How can a small helical binder grip a surface that mixes oily and aromatic side chains with amides and acids? It has to cover the nonpolar groups without stranding the polar ones. The target here is a YARHG domain-containing protein from Phyllobacteriaceae.

Target sequence: MNQFTKANLRQLSCENLWYVRNSIFAENGYCFRTKRAQSYFDNAGCWVSDQAQVKLSLIERQNVGSIVQVEGERGCPK

Starting 90-residue minibinder: NNSSKSPELKVVISAVEQARSLVKKIIAAGGDVDKAKFNPEIAIIKRRASRSDDEEFKRVVERLVEAYENGDAEEMLKALEELLEILESQ

Predicted starting complex, target first:
Amino acid sequence: MNQFTKANLRQLSCENLWYVRNSIFAENGYCFRTKRAQSYFDNAGCWVSDQAQVKLSLIERQNVGSIVQVEGERGCPK
Amino acid sequence: NNSSKSPELKVVISAVEQARSLVKKIIAAGGDVDKAKFNPEIAIIKRRASRSDDEEFKRVVERLVEAYENGDAEEMLKALEELLEILESQ
């Protein structure tokens, strides 16, 4: 997965920012708990129930951090 | 019929539209494709392709990724327009 710049992330809507952030967790086996997340992501085959236990690469952690920062700057709904 | 499309499908369409807009700006400016930093959009599009049974969609995404890696803005635009046609027909 390539590194995202904040300049690129600022071009995305709040919904797309939320989606791409959560897609990183989905790719790494996270079992989503909210109805919102389950409407976008299939939990079939997930294996990690605790988000803090999801193993992310260095680039993935950096991308999540950048997305969270842009979501915060924009006042995106949680 | 946007009300019948899944939330994920709407996100993928939006990502393709955003990437298309960026590529159009690069072409119009005669600019460097390396400045087409739409890595979040590419990630969304590639994820959809990896989980899709639609062989046409997957093949067009492969062309998009190859064009993106080669810096071929015209070929990127062509592939993105084809992706929109496929996605909007679903």

Each reported effect, like each structure, comes from computation rather than measurement. Substitutions are always in the binder, and each step is compared with the baseline, the best design so far.

Step 1. What does K10R+K37S+N39D do across helices 1 and 2?

Result: The binder is predicted to bind better, and this becomes the baseline. R10 forms a salt bridge with target E15, which K10 did not hold. S37 keeps the backbone hydrogen bond to target N8 and adds one to Q11, while D39 stays against target N2 and F4. No single substitution can take the credit.

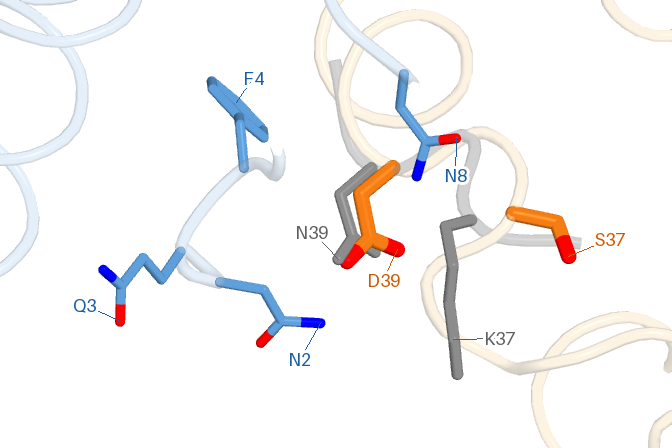
N39D and K37S near target N2, Q3, F4 and N8, with old side chains gray, new ones orange and target residues blue. Each close-up shows one of several predicted models, with close polar atoms joined by dashes; the text follows the consensus of the predictions, so the two can differ.

Step 2. How does P7D+L22T+P40N fare in the same helices?

Result: It is far less likely to bind, by the model. N40 hydrogen-bonds to target N8 but puts an amide among target F4, L9 and L12, probably a poor replacement for nonpolar proline. D7 bonds to target S39, while T22 nearly loses target Q11.

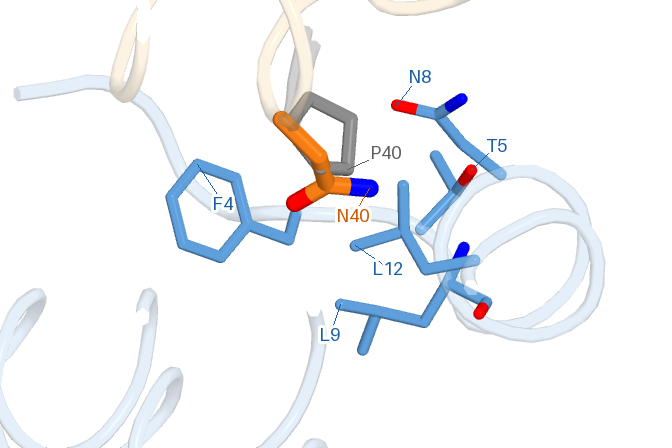
P40N among target F4, T5, N8, L9 and L12.

Step 3. What about N1D+P40V, at the N-terminus and in helix 2?

Result: Predicted binding is about the same, so the baseline stays. V40 covers proline's patch and also reaches target V20, suggesting that another compact nonpolar residue fits. Position 1 makes no lasting contact in either form.

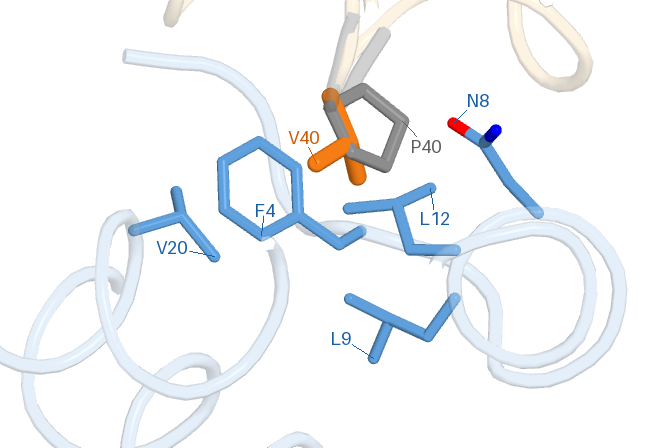
P40V with target F4, N8, L9, L12 and V20.

Step 4. What follows from E8Q+R10S+R51Y, across both helices?

Result: The set is expected to hurt badly. Q8 loses the hydrogen bond to target Y19, and short, neutral S10 cannot form the salt bridge to target E15. Y51 only grazes target E27. Either loss could contribute.

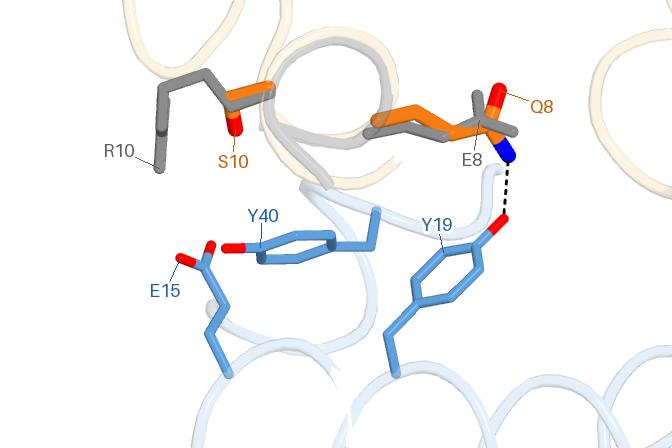
E8Q and R10S near target E15, Y19 and Y40.

Step 5. How does F38Y+D39N play out in helix 2?

Result: It underperforms in silico. N39 regains its hydrogen bond to the backbone of target Q3, but binder S37 and E41 lose theirs to target Q11. Position 38 stays peripheral. This hints that aspartate suits position 39, though F38Y clouds the comparison.

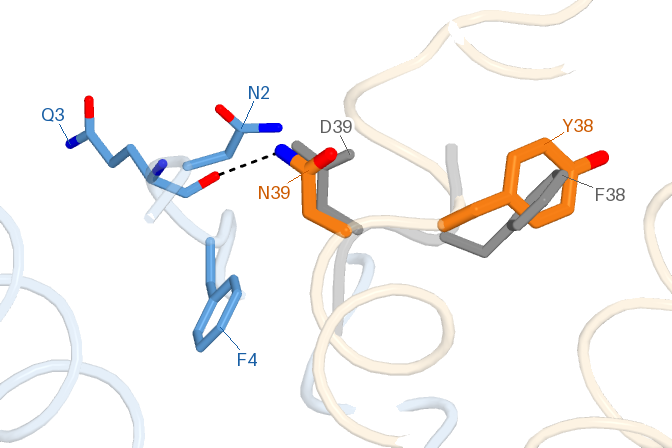
D39N and F38Y near target N2, Q3 and F4.

Step 6. What does E8W+L22Q do in helix 1?

Result: The variant is predicted to bind worse. W8 gives up target Y19 and merely brushes target S39 and Y40, so its large ring finds little to cover. Q22 loosens the contact that leucine made with target Q11.

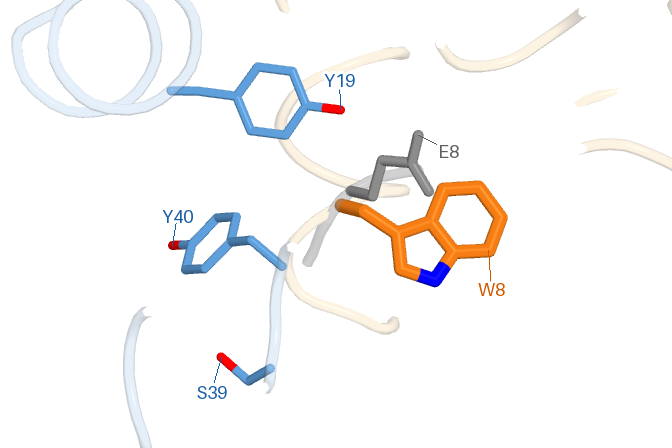
E8W beside target Y19, S39 and Y40.

Step 7. How does helix 2 respond to S37V+E41L+R47K?

Result: Predicted binding is far worse, with no reliable placement on the target. In the baseline, S37 and E41 bond to target Q11, while R47 bonds to target Y19 and pairs with E27. Lysine may not reproduce that bridging, but the cause is unresolved.

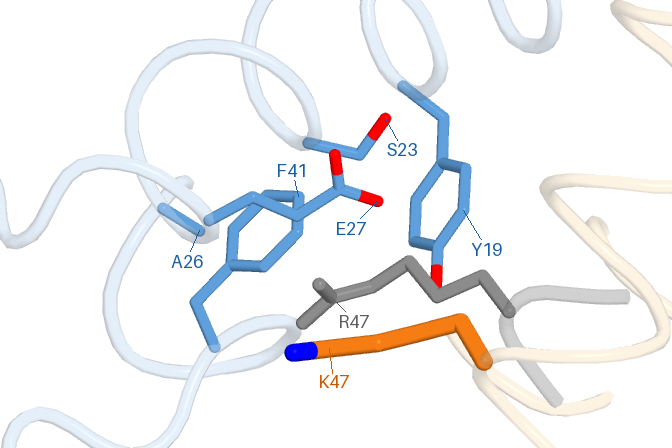
R47K with target Y19, S23, A26, E27 and F41.

Step 8. What about A36G+E41V, in helix 2 and the loop before it?

Result: The model sees little difference, and the baseline stays. G36 keeps the backbone hydrogen bond to target N8. V41 loses the bond to target Q11 and most contact with L12, so glutamate seems dispensable here.

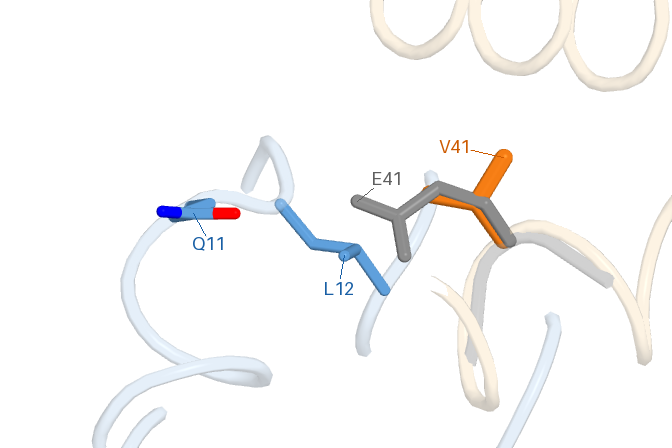
E41V near target Q11 and L12.

Step 9. What happens with S14K+A36G, in helix 1 and that loop?

Result: The pair outperforms in silico and becomes the baseline. K14 trades a hydrogen bond to target N16 for a salt bridge with E15, and G36 still bonds to target N8. Lysine is the likelier contributor, although neither substitution is tested alone.

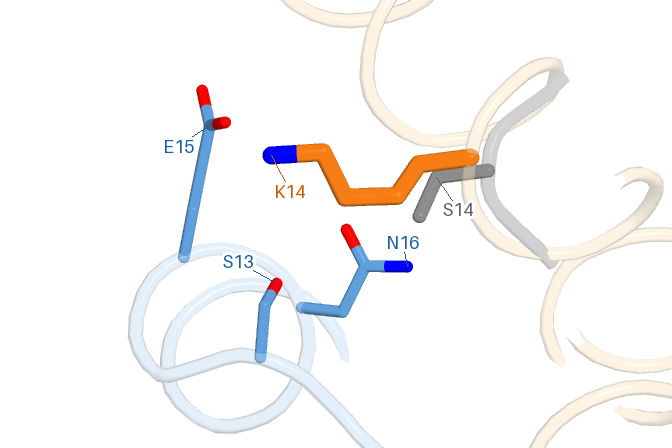
S14K near target S13, E15 and N16.

Step 10. How does E8V+V11I+R47Y fare across both helices?

Result: Predicted binding holds level, leaving the baseline in place. V8 leaves target Y19 to rest on Y40, and I11 keeps valine's contacts. Y47 lies against target Y19, S23, E27 and F41 without arginine's polar bonds, so broad packing may compensate.

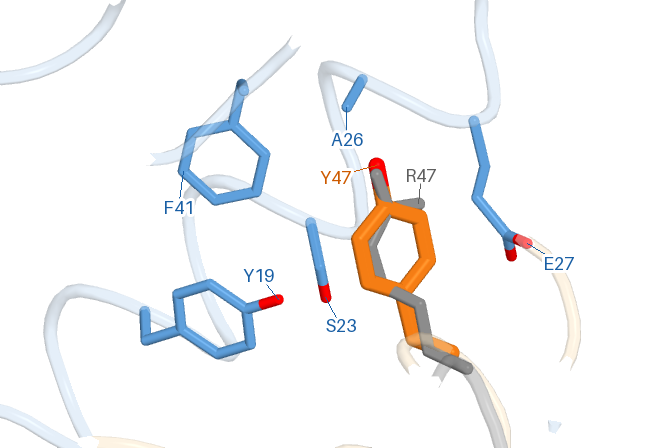
R47Y with target Y19, S23, A26, E27 and F41.

Step 11. What does P40L+I44V+R51Q do along helix 2?

Result: It is much less likely to bind, by the model, and no dependable complex emerges. Leucine may crowd proline's site by target F4 and L9, or valine may underfill isoleucine's between target L12, Y19 and V20. R51 had only grazed target D42.

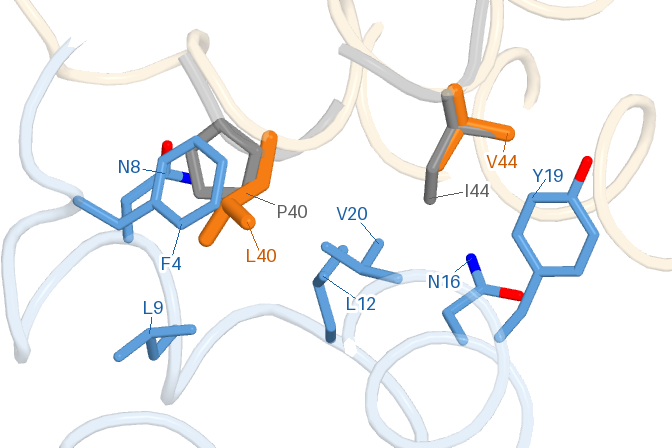
P40L and I44V with target F4, N8, L9, L12, N16, Y19 and V20.

Step 12. What comes of R10Y+L22I+G36N, in helix 1 and the loop?

Result: The variant is predicted to bind far worse. Y10 loses hold of target E15, while I22 still meets target Q11 and N36 adds a hydrogen bond to target N2. As in step 4, losing arginine's charge is a plausible cause.

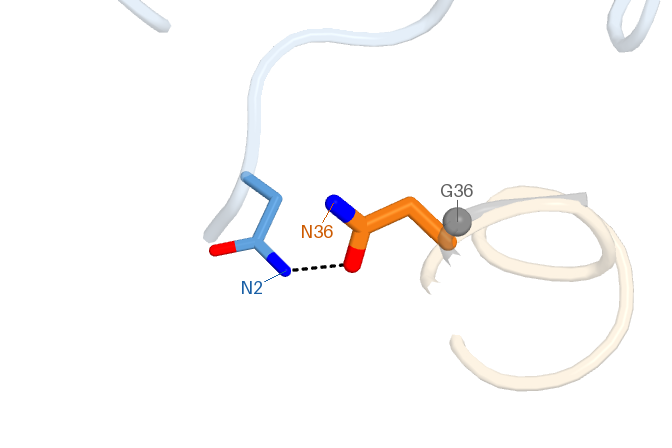
G36N beside target N2.

Step 13. How does P40V+I42L fare in helix 2?

Result: It is expected neither to help nor to hurt, so the baseline stands. V40 again adds target V20, and nearby hydrogen bonds shift from target Q11 to N8. Position 42 makes no persistent contact before or after.

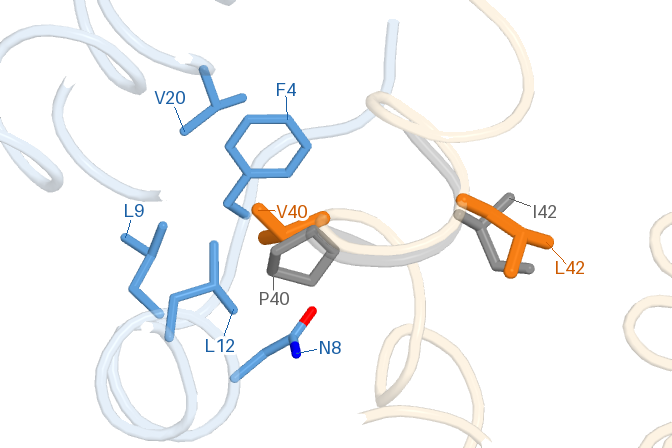
P40V and I42L, shown with target F4, N8, L9, L12 and V20.

Step 14. What about P7I+K14Y+G36N, in helix 1 and the loop?

Result: It underperforms severely in silico, with no trustworthy binding position. The set replaces the proline resting on target S39 and Y40 and the lysine paired with target E15. G36N recurs from step 12, so it is also suspect.

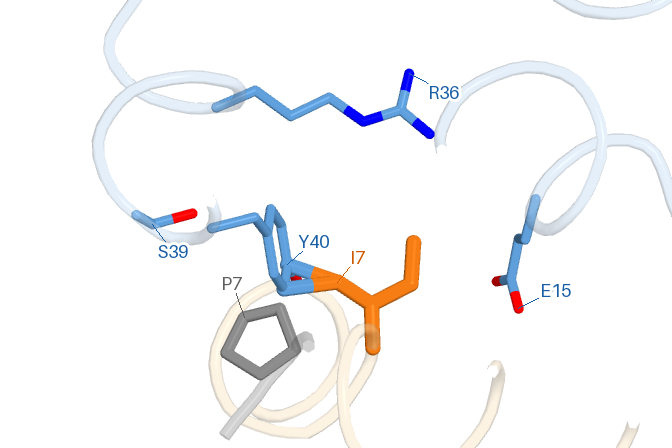
P7I with target E15, R36, S39 and Y40.

Step 15. What does E8R+A43F+S89A do in helices 1, 2 and 4?

Result: The design is more likely to bind, by the model, and becomes the baseline. R8 leaves target Y19 and bonds to the backbone of target Q38, S39 and Y40, where carbonyls suit arginine's donors. F43 extends alanine's contact with target F4 to M1, V20, S23 and E27. A89 stays off the interface, so the other two probably explain the gain.

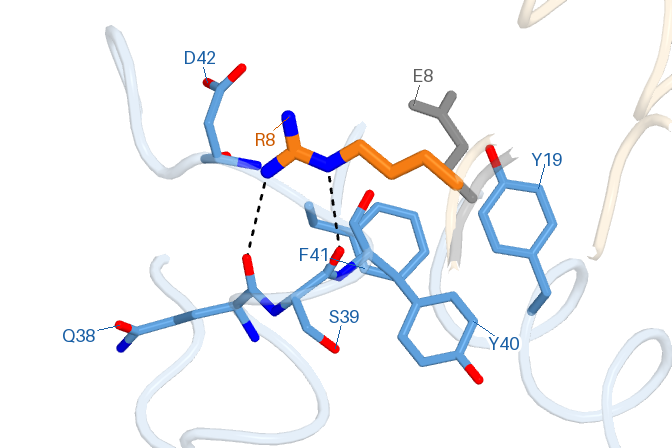
E8R near target Y19, Q38, S39, Y40, F41 and D42.

Step 16. How does V11L+Q18R+E41R fare across helices 1 and 2?

Result: It is expected to hurt greatly, and its placement becomes uncertain. Leucine may not fit where V11 nestles against target E15, N16, Y19 and Y40. Q18 and E41 both bonded to target Q11, and two arginines there could repel each other.

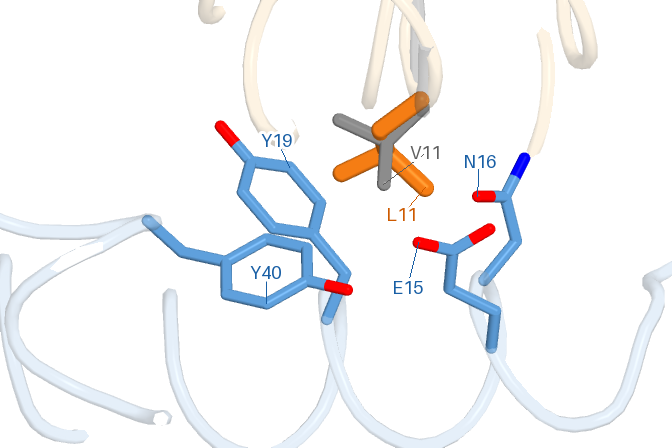
V11L with target E15, N16, Y19 and Y40, the variant laid onto the earlier design's pose.

Step 17. What follows from K14A+L22K+F43Y in those helices?

Result: Predicted binding is essentially unchanged, and the baseline stays. K14 has already drifted from target E15, so alanine may cost little. K22 hydrogen-bonds to target Q11, and Y43 keeps the ring's contacts except target E27.

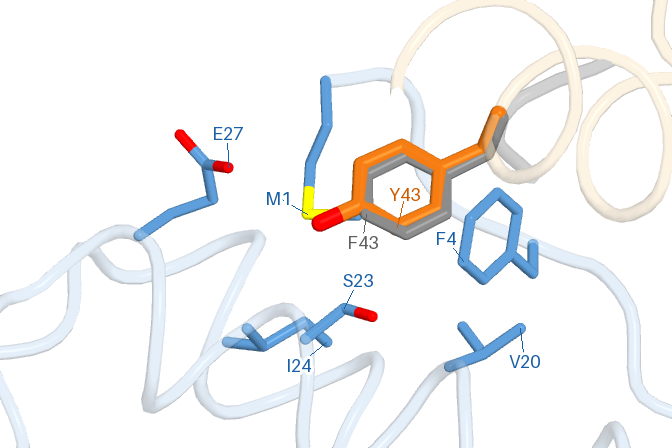
F43Y with target M1, F4, V20, S23, I24 and E27.

The best design is that of step 15, which carries E8R+K10R+S14K+A36G+K37S+N39D+A43F+S89A. It is predicted to bind far better than the start, with a confidently modelled interface.

Final sequence: NNSSKSPRLRVVIKAVEQARSLVKKIIAAGGDVDKGSFDPEIFIIKRRASRSDDEEFKRVVERLVEAYENGDAEEMLKALEELLEILEAQ

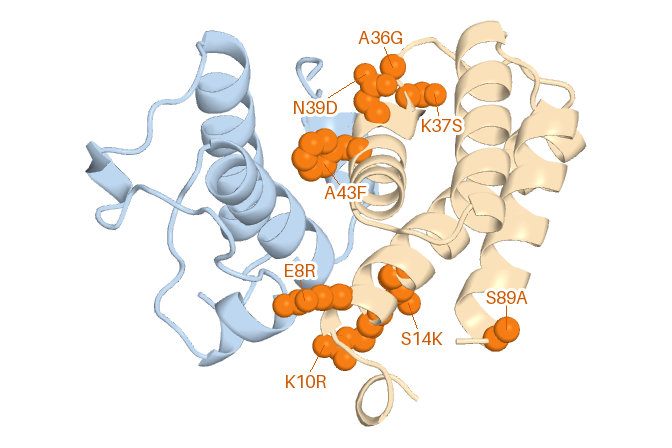
The final complex, with the target pale blue, the binder pale orange and side chains that differ from the start as orange spheres.

What does this target want? The predictions favor a nonpolar center on binder helix 2: compact proline or valine at 40 against target F4, L9 and L12, an aromatic ring at 43, and isoleucine at 44 by target Y19 and V20. On helix 1, they favor P7 on target Y40 and valine or isoleucine at 11.

Around that center, they favor R8 for the target backbone at Q38 to Y40, R10 for target E15, and arginine or tyrosine at 47 by target Y19 and E27. Binder Q18, L22, S37 and D39 line the edge by target Q11 and N2.

They argue against asparagine or leucine at 40, leucine at 11, lysine at 47, asparagine at 36, and removing the charge at 10. Each warning is an inference, because these substitutions were only tried in combination with others.